The target is the toxin component of a bacterial toxin-antitoxin system.

Target sequence: MEIHWSDEKNDLLKQKFGFGFERIVIALSEGMLLDDRRHVNIERYAHQRQLVVEIEGYAFIVPYVETERGVFLKTFFPSRKAVRSREQEQTWQ

Starting nanobody, numbered sequentially like the target: QVQLQESGGGLVQAGGSLRLSCAASGNISSVYDMGWYRQAPGKEREFVAAITEGGLKFYADSVKGRFTISRDNAKNTVYLQMNSLKPEDTAVYYCASLKPEYWGQGTQVTVSS

In silico complex, binder last:
């Protein structure tokens, strides 16, 4: 499975957040996936899905589309709901 | 409400292969994203691989190219094909669901040199 993105979009995201899609890929390889779900507006975005990925205790929404070889990541943005830190998660064992 | 049961662990020589299975049962209608984790003695549990509802597959760097995760939805079973095994792969392997979070009991994998 190959993961692709627009280099132009990636540059804009780096300017806005201080990191780009490369950081999303790292988080996925670290097992920081929280969800893989359909877009809420399926009438408008029927073939889009969203990854939810944790980076440094914050959840990011990563819209993507499937391609023949894998996925194309469209953008990412922070979720309005914060994810609990690893310290707080450990207290609930 | 959900039970995850791993199988397929055992003793194997370095360079060999094993296939782990994780069978899910119970109230599994809301269990979609699945993963494999492992824990060696004295170490923290670490991520190995995941397969998502959308069919995406992700791997830890240490296993990429050697391990393959797959799923048979008709059998409610997730597999981990482990090739080119190394002594460093020795651990208890756990199957887990992501959301909601459920864990199996683990299966021992031992890779001898």
């Amino acid at each position: 499975m190959e993961i692709h993105w627009s280099d132009e979009k990636n540059d804009l995201l780096k300017q806005k957040f201080g990191f780009g899609f490369e950081r999303i890929v790292i988080a996925l390889s670290e097992g920081m996936l929280l969800d893989d779900r359909r877009h809420v507006n399926i009438e408008r975005y029927a073939h889009q899905r969203q990854l939810v990925v944790e980076i440094e205790g914050y959840a990011f929404i990563v819209p993507y589309v499937e391609t023949e070889r894998g996925v194309f990541l469209k953008t990412f943005f922070p979720s309005r709901k914060a994810v609990r830190s690893r310290e707080q998660e450990q207290t609930w064992q | 409400q959900v039970q995850l049961q791993e199988s397929g662990g055992g003793l194997v020589q370095a360079g060999g292969s094993l296939r782990l299975s994780c069978a899910a049962s119970g109230n599994i209608s809301s269990v979609y994203d699945m993963g494999w984790y492992r824990q060696a003695p004295g170490k923290e549990r670490e991520f190995v691989a995941a397969i998502t509802e959308g069919g995406l597959k992700f791997y830890a760097d240490s296993v990429k190219g050697r391990f393959t995760i797959s799923r048979d939805n008709a059998k409610n079973t997730v597999y981990l094909q482990m090739n080119s095994l190394k002594p460093e792969d020795t651990a208890v392997y756990y199957c887990a669901s992501l959301k909601p979070e459920y864990w199996g009991q683990g299966t021992q994998v031992t890779v001898s040199s």

All structures and binding effects described here were computed rather than measured.

## Design 1: K57R/P100Q

The binder's K57, in CDR2, only grazed target M1, and P100, in CDR3, made no lasting contact. With K57R/P100Q, the binder was predicted to bind more tightly, and this became the working design. R57 still only grazed M1 and Q100 found no steady partner, so the contacts did not explain the gain.

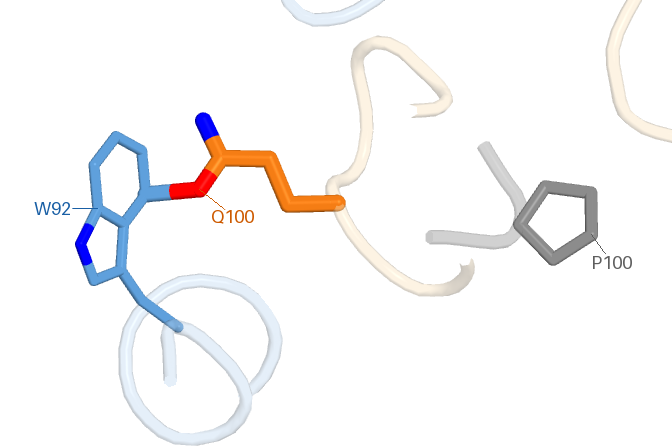
P100Q near target W92, with the old binder overlaid on the new pose (old side chain gray, new orange, target blue). Dashes in these pictures mark polar contacts in a single prediction; only those that persist from model to model count as bonds in the text.

## Design 2: D33A

D33, in CDR1, sat near the like charge of target D35. With D33A in place, predicted engagement about matched the working design, which was kept. A33 made no steady contact, while binder L98 gained one with target L34. Removing the repulsion was apparently not enough.

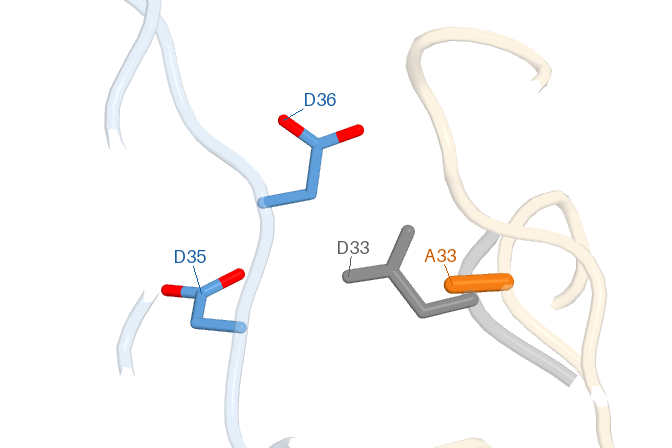
D33A beside target D35 and D36.

## Design 3: F58Y/L98V

F58, in CDR2, lay against the target's hydrophobic M1, L28 and L33, and L98, in CDR3, also touched L33. Carrying F58Y/L98V, the binder was expected to bind far less readily. No reliable placement emerged. An added hydroxyl or a shorter side chain might each have disturbed this greasy patch.

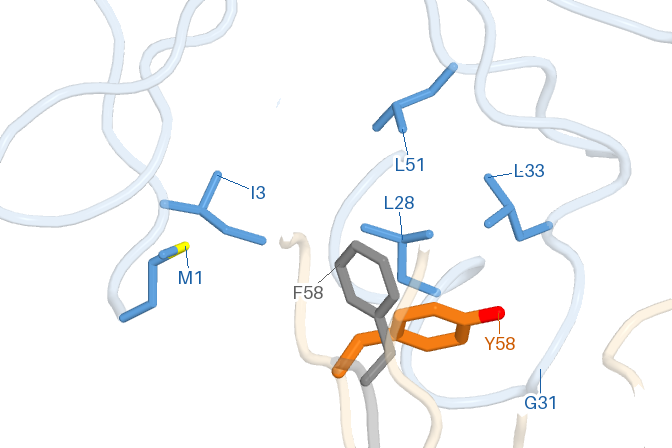
F58Y with target M1, L28 and L33.

## Design 4: L98I/K99F

L98 touched target L33, and its neighbor K99 rested against target D35. With L98I/K99F, modelled binding was far weaker. The binder's position became uncertain, but losing a positive charge beside an aspartate was a plausible cause.

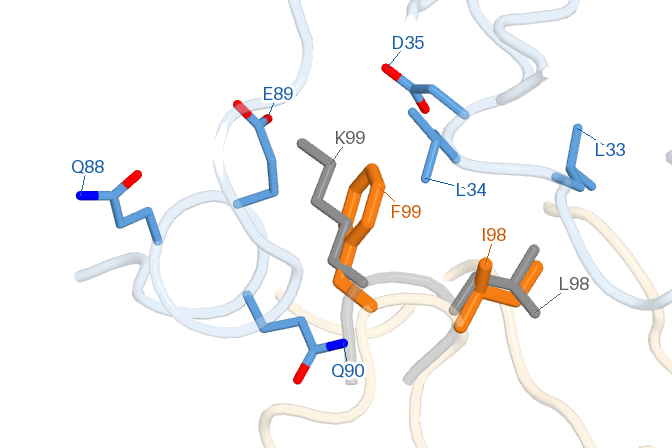
L98I/K99F near target L33, L34 and D35.

## Design 5: L56F/K99E

L56, in CDR2, nestled among target M1, Y64 and V71, while K99 met D35. With L56F/K99E in place, predicted engagement was far worse than in the working design. There was no dependable pose to inspect. Phenylalanine may have crowded the leucine's site, and glutamate may have repelled D35.

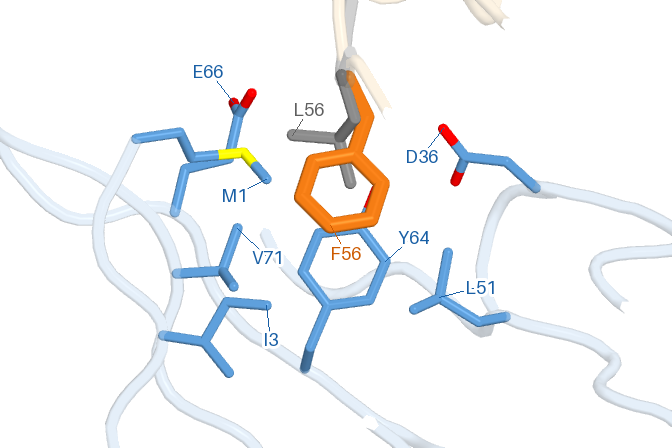
L56F among target M1, Y64 and V71, overlaid on the earlier pose.

## Design 6: K99T/Q100L

K99 leaned on target D35, whereas Q100 had no regular partner. Given K99T/Q100L, the binder was predicted to bind much less readily. It could not be placed with confidence. Threonine lacks lysine's reach and charge, which may have mattered, though Q100L could also have contributed.

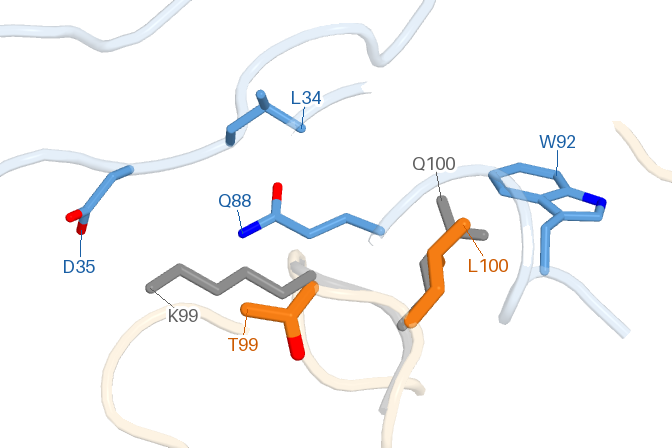
K99T/Q100L near target L34, D35 and W92, overlaid on the earlier pose.

## Design 7: K99H

Here K99, the binder's contact with target D35, changed alone. With K99H, computed binding was weaker. H99 touched target L34 and hydrogen-bonded to its backbone but no longer met D35. A short, mostly neutral side chain seemed a poor substitute for a long, positive one.

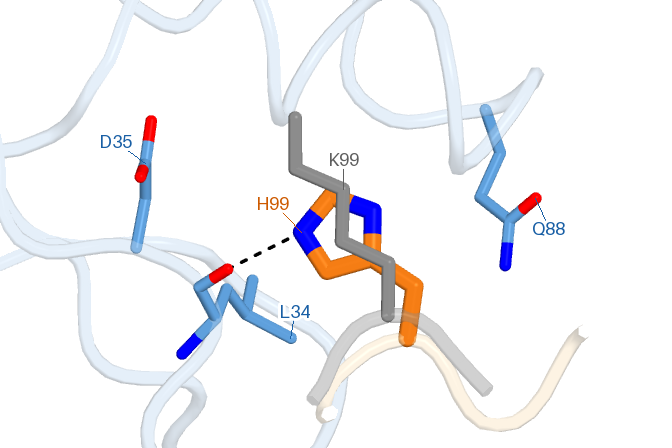
K99H beside target L34 and D35.

## Design 8: T52S/F58M

T52, in CDR2, touched and hydrogen-bonded to target D36, and F58 covered M1, L28 and L33. With T52S/F58M in place, the target was predicted to be engaged far less well. S52 kept both interactions, but M58 lost M1. Binder L56 traded target Y64 for L51, and binder D33 came near the like-charged D36. Losing the broad aromatic ring was the likelier cause, though it was not isolated.

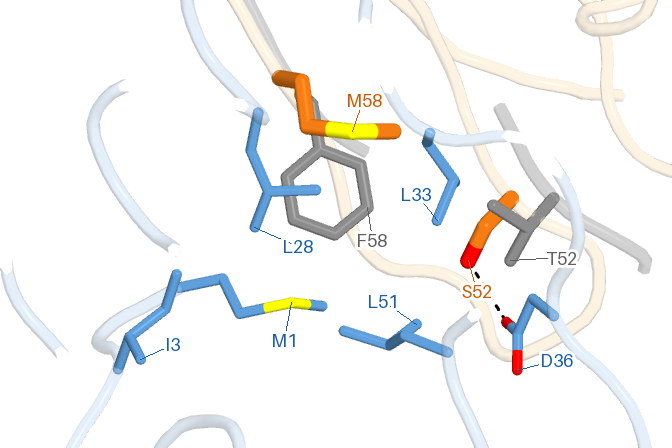
T52S/F58M with target M1, L28, L33 and D36.

## Design 9: G54A/K99R

G54, in CDR2, made a backbone hydrogen bond to target D36, and K99 lay against D35. Bearing G54A/K99R, the binder was expected to bind more readily, and it became the working design. A54 touched target R49, though the backbone bond was not seen here, and R99 formed a salt bridge with D35. Either the added methyl or arginine's broad charged tip could have helped.

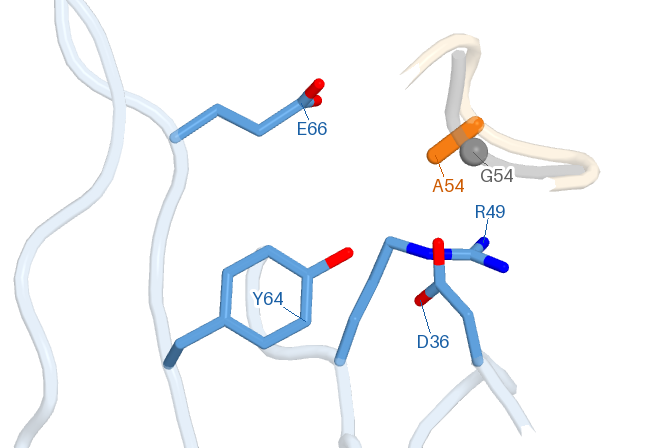
G54A near target D36 and R49.

## Design 10: D33N

The binder's D33 still faced the negative charge of target D35. With D33N, predicted binding tightened, and the change was carried forward. N33 hydrogen-bonded to D35 and the backbone of D36. Binder L98 and R99 both gained contact with target L34, although R99 also neared the positive R37. Alanine had removed the charge without benefit, so the amide's hydrogen bonds probably made the difference.

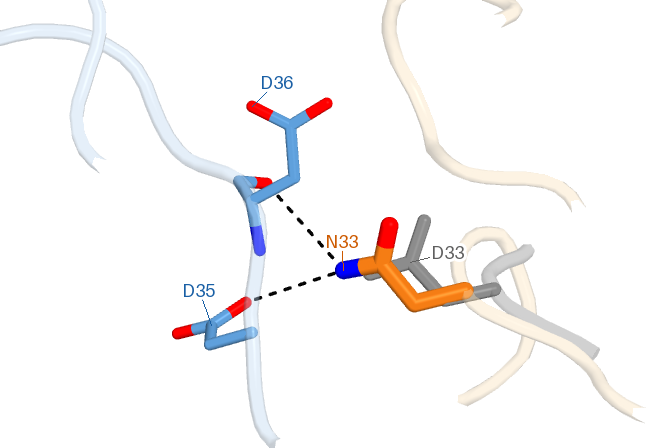
D33N beside target D35 and D36.

## Design 11: N33R/L98W

N33 hydrogen-bonded to target D35 and D36, and L98 touched L33 and L34. With N33R/L98W in place, modelled engagement fell far below the working design. R33 formed a salt bridge with D35, but R99 lost its own, along with its L34 contact. W98 met L34 and D35 instead of L33. The two bulky residues seemed to displace existing interactions.

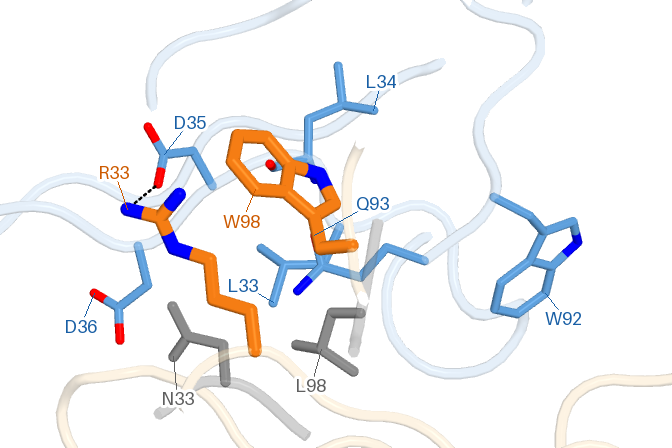
N33R/L98W with target L33, L34, D35 and D36.

## Design 12: F58D/L98I

F58 spanned target M1, L28 and L33, while L98 rested on L33 and L34. Carrying F58D/L98I, the binder was predicted to bind far less readily. I98 kept both contacts, but D58 reached only L28. Also lost were binder E53's salt bridge with target R49, L56's contact with V71 and N33's bond to D36. A short, charged residue probably suited the hydrophobic patch badly.

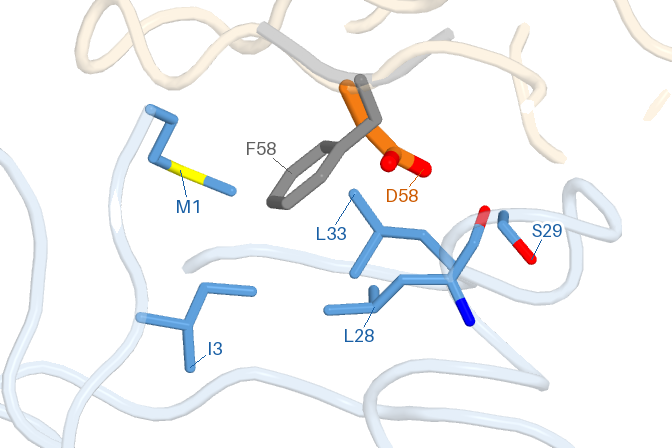
F58D with target M1, L28 and L33.

## Design 13: I28T

The binder's I28, in CDR1, had no persistent target contact. With I28T, computed binding was about as tight, and the working design stood. T28 also stayed clear of the target, which likely explained the indifference.

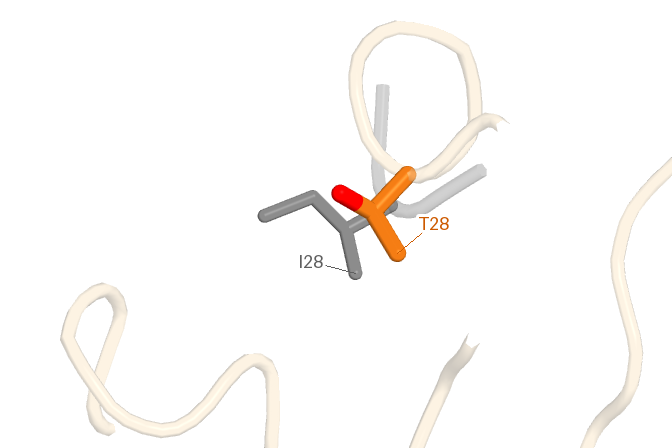
I28T, with no target residue close enough to draw.

## Design 14: T52D/F58L

T52 hydrogen-bonded to target D36, and F58 lay across M1, L28 and L33. With T52D/F58L in place, predicted engagement was much poorer than in the working design. No trustworthy arrangement was found. Aspartate may have repelled D36, while leucine offered less surface than phenylalanine.

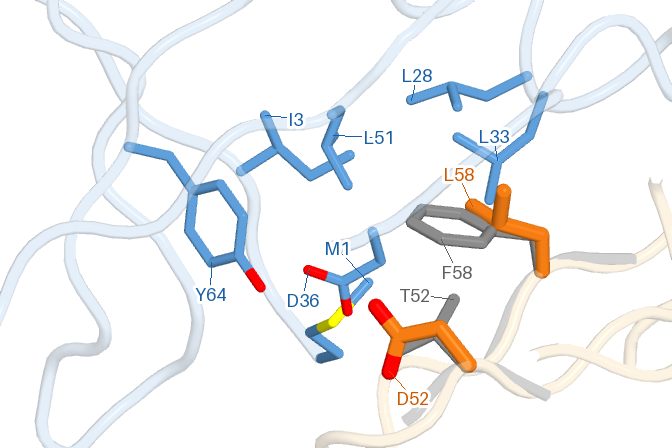
T52D/F58L near target M1, L28, L33 and D36, overlaid on the earlier pose.

## Design 15: F58L/L98M

F58 and L98 shared target L33, with F58 also touching M1 and L28, and L98 touching L34. Given F58L/L98M, the binder was expected to bind far less readily. M98 preserved its contacts, but L58 missed M1, and binder L56 lost target Y64 and V71. This suggested that F58 also helped seat L56.

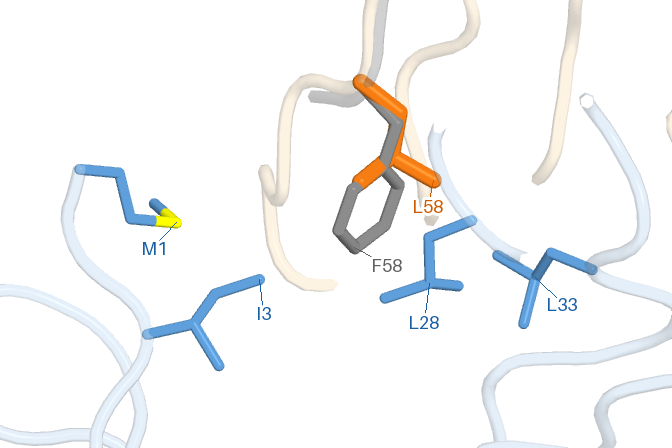
F58L with target M1, L28 and L33.

## Design 16: S29F/L98I

The binder's S29, in CDR1, made no steady contact, and L98 touched target L33 and L34. With S29F/L98I, predicted binding was about unchanged, so neither change was kept. F29 found no partner and I98 retained both contacts, while N33 lost its bond to target D36 and R99 moved away from R37. Isoleucine thus seemed tolerable, pointing to the accompanying changes in designs 4 and 12.

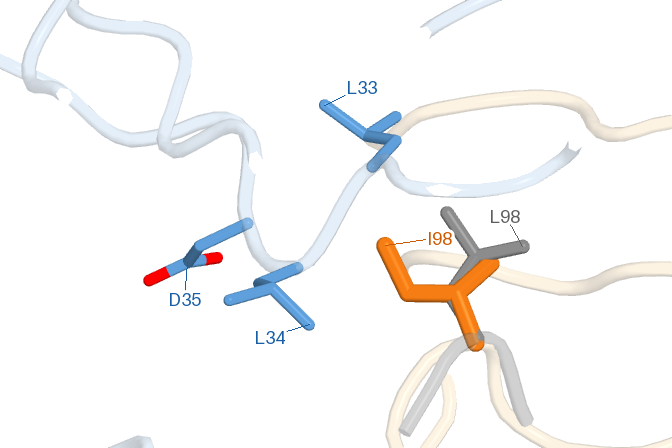
L98I beside target L33, L34 and D35.

## Design 17: F58Y/R99S

F58 covered target M1, L28 and L33, while R99 touched L34 and formed a salt bridge with D35. With F58Y/R99S in place, computed engagement was far worse than in the working design. Y58 kept all three contacts, but S99 merely brushed L34. The missing salt bridge was the visible loss, although the tyrosine hydroxyl may also have carried a cost.

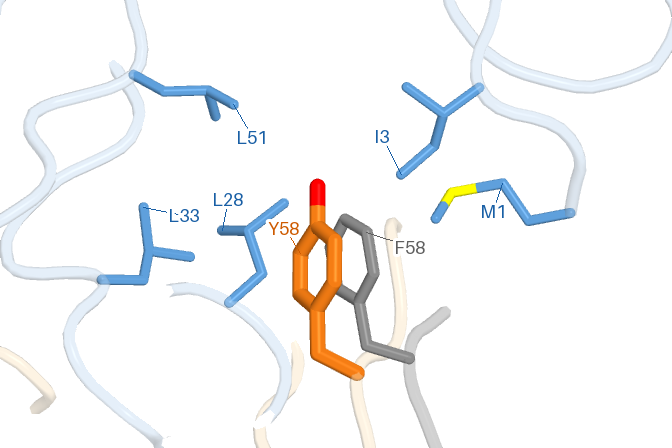
F58Y with target M1, L28 and L33.

## Design 18: F58L/R99K

F58 sat on target M1, L28 and L33, and R99 engaged L34 and D35. Bearing F58L/R99K, the binder was predicted to bind much less readily. K99 maintained the salt bridge, but neither it nor L98 touched L34. L58 again missed M1, and binder L56 lost target Y64. Keeping the charge apparently could not offset the thinner hydrophobic packing.

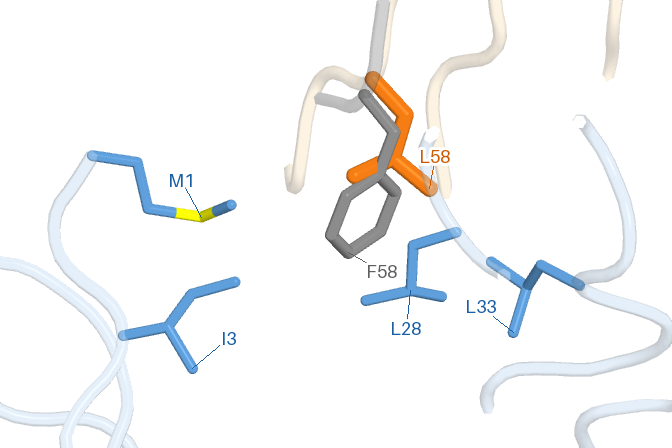
F58L with target M1, L28 and L33.

## The overall best design

Design 10, carrying D33N/G54A/K57R/K99R/P100Q, was the best. It had a confidently modelled interface and was predicted to bind far better than the starting nanobody.

Final sequence: QVQLQESGGGLVQAGGSLRLSCAASGNISSVYNMGWYRQAPGKEREFVAAITEAGLRFYADSVKGRFTISRDNAKNTVYLQMNSLKPEDTAVYYCASLRQEYWGQGTQVTVSS

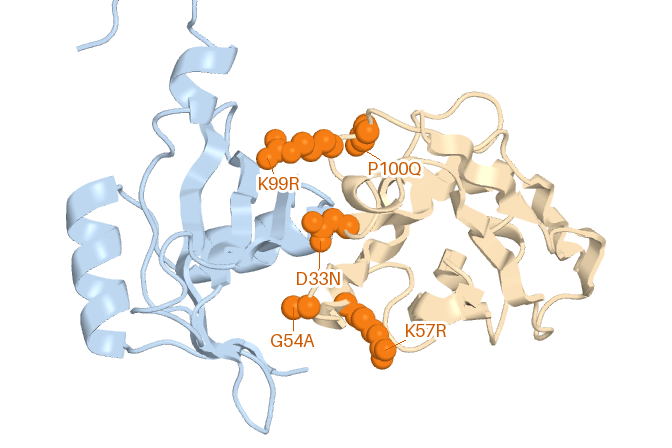
The final complex, with the target pale blue, the binder pale orange and the changed side chains as orange spheres.

## What this target wants

The predictions favored broad hydrophobic coverage. Binder F58 covered target M1, L28 and L33, and every design replacing it fared far worse, though each carried a second change. L56 met target M1, Y64 and V71, and L98 met L33 and L34, where isoleucine also seemed acceptable. Framework F47, never varied, rested against target S29, E30 and G31.

At the target's acidic D35 and D36, the predictions favored hydrogen-bond donors and a well-placed positive charge: a neutral amide at binder position 33, a small hydroxyl residue at 52 and a long basic residue at 99, arginine in the best design. In that design, binder A54 made a backbone hydrogen bond to D36 and touched target R49, which formed a salt bridge with binder E53.

The predictions argued against acidic residues facing D35 or D36, smaller or more polar residues at binder position 58, and loss of the charge at 99. Extra bulk at 33, 56 or 98 also looked risky, though it was tested only in paired changes. Binder positions 28 and 29 made no steady contact and showed no predicted gain.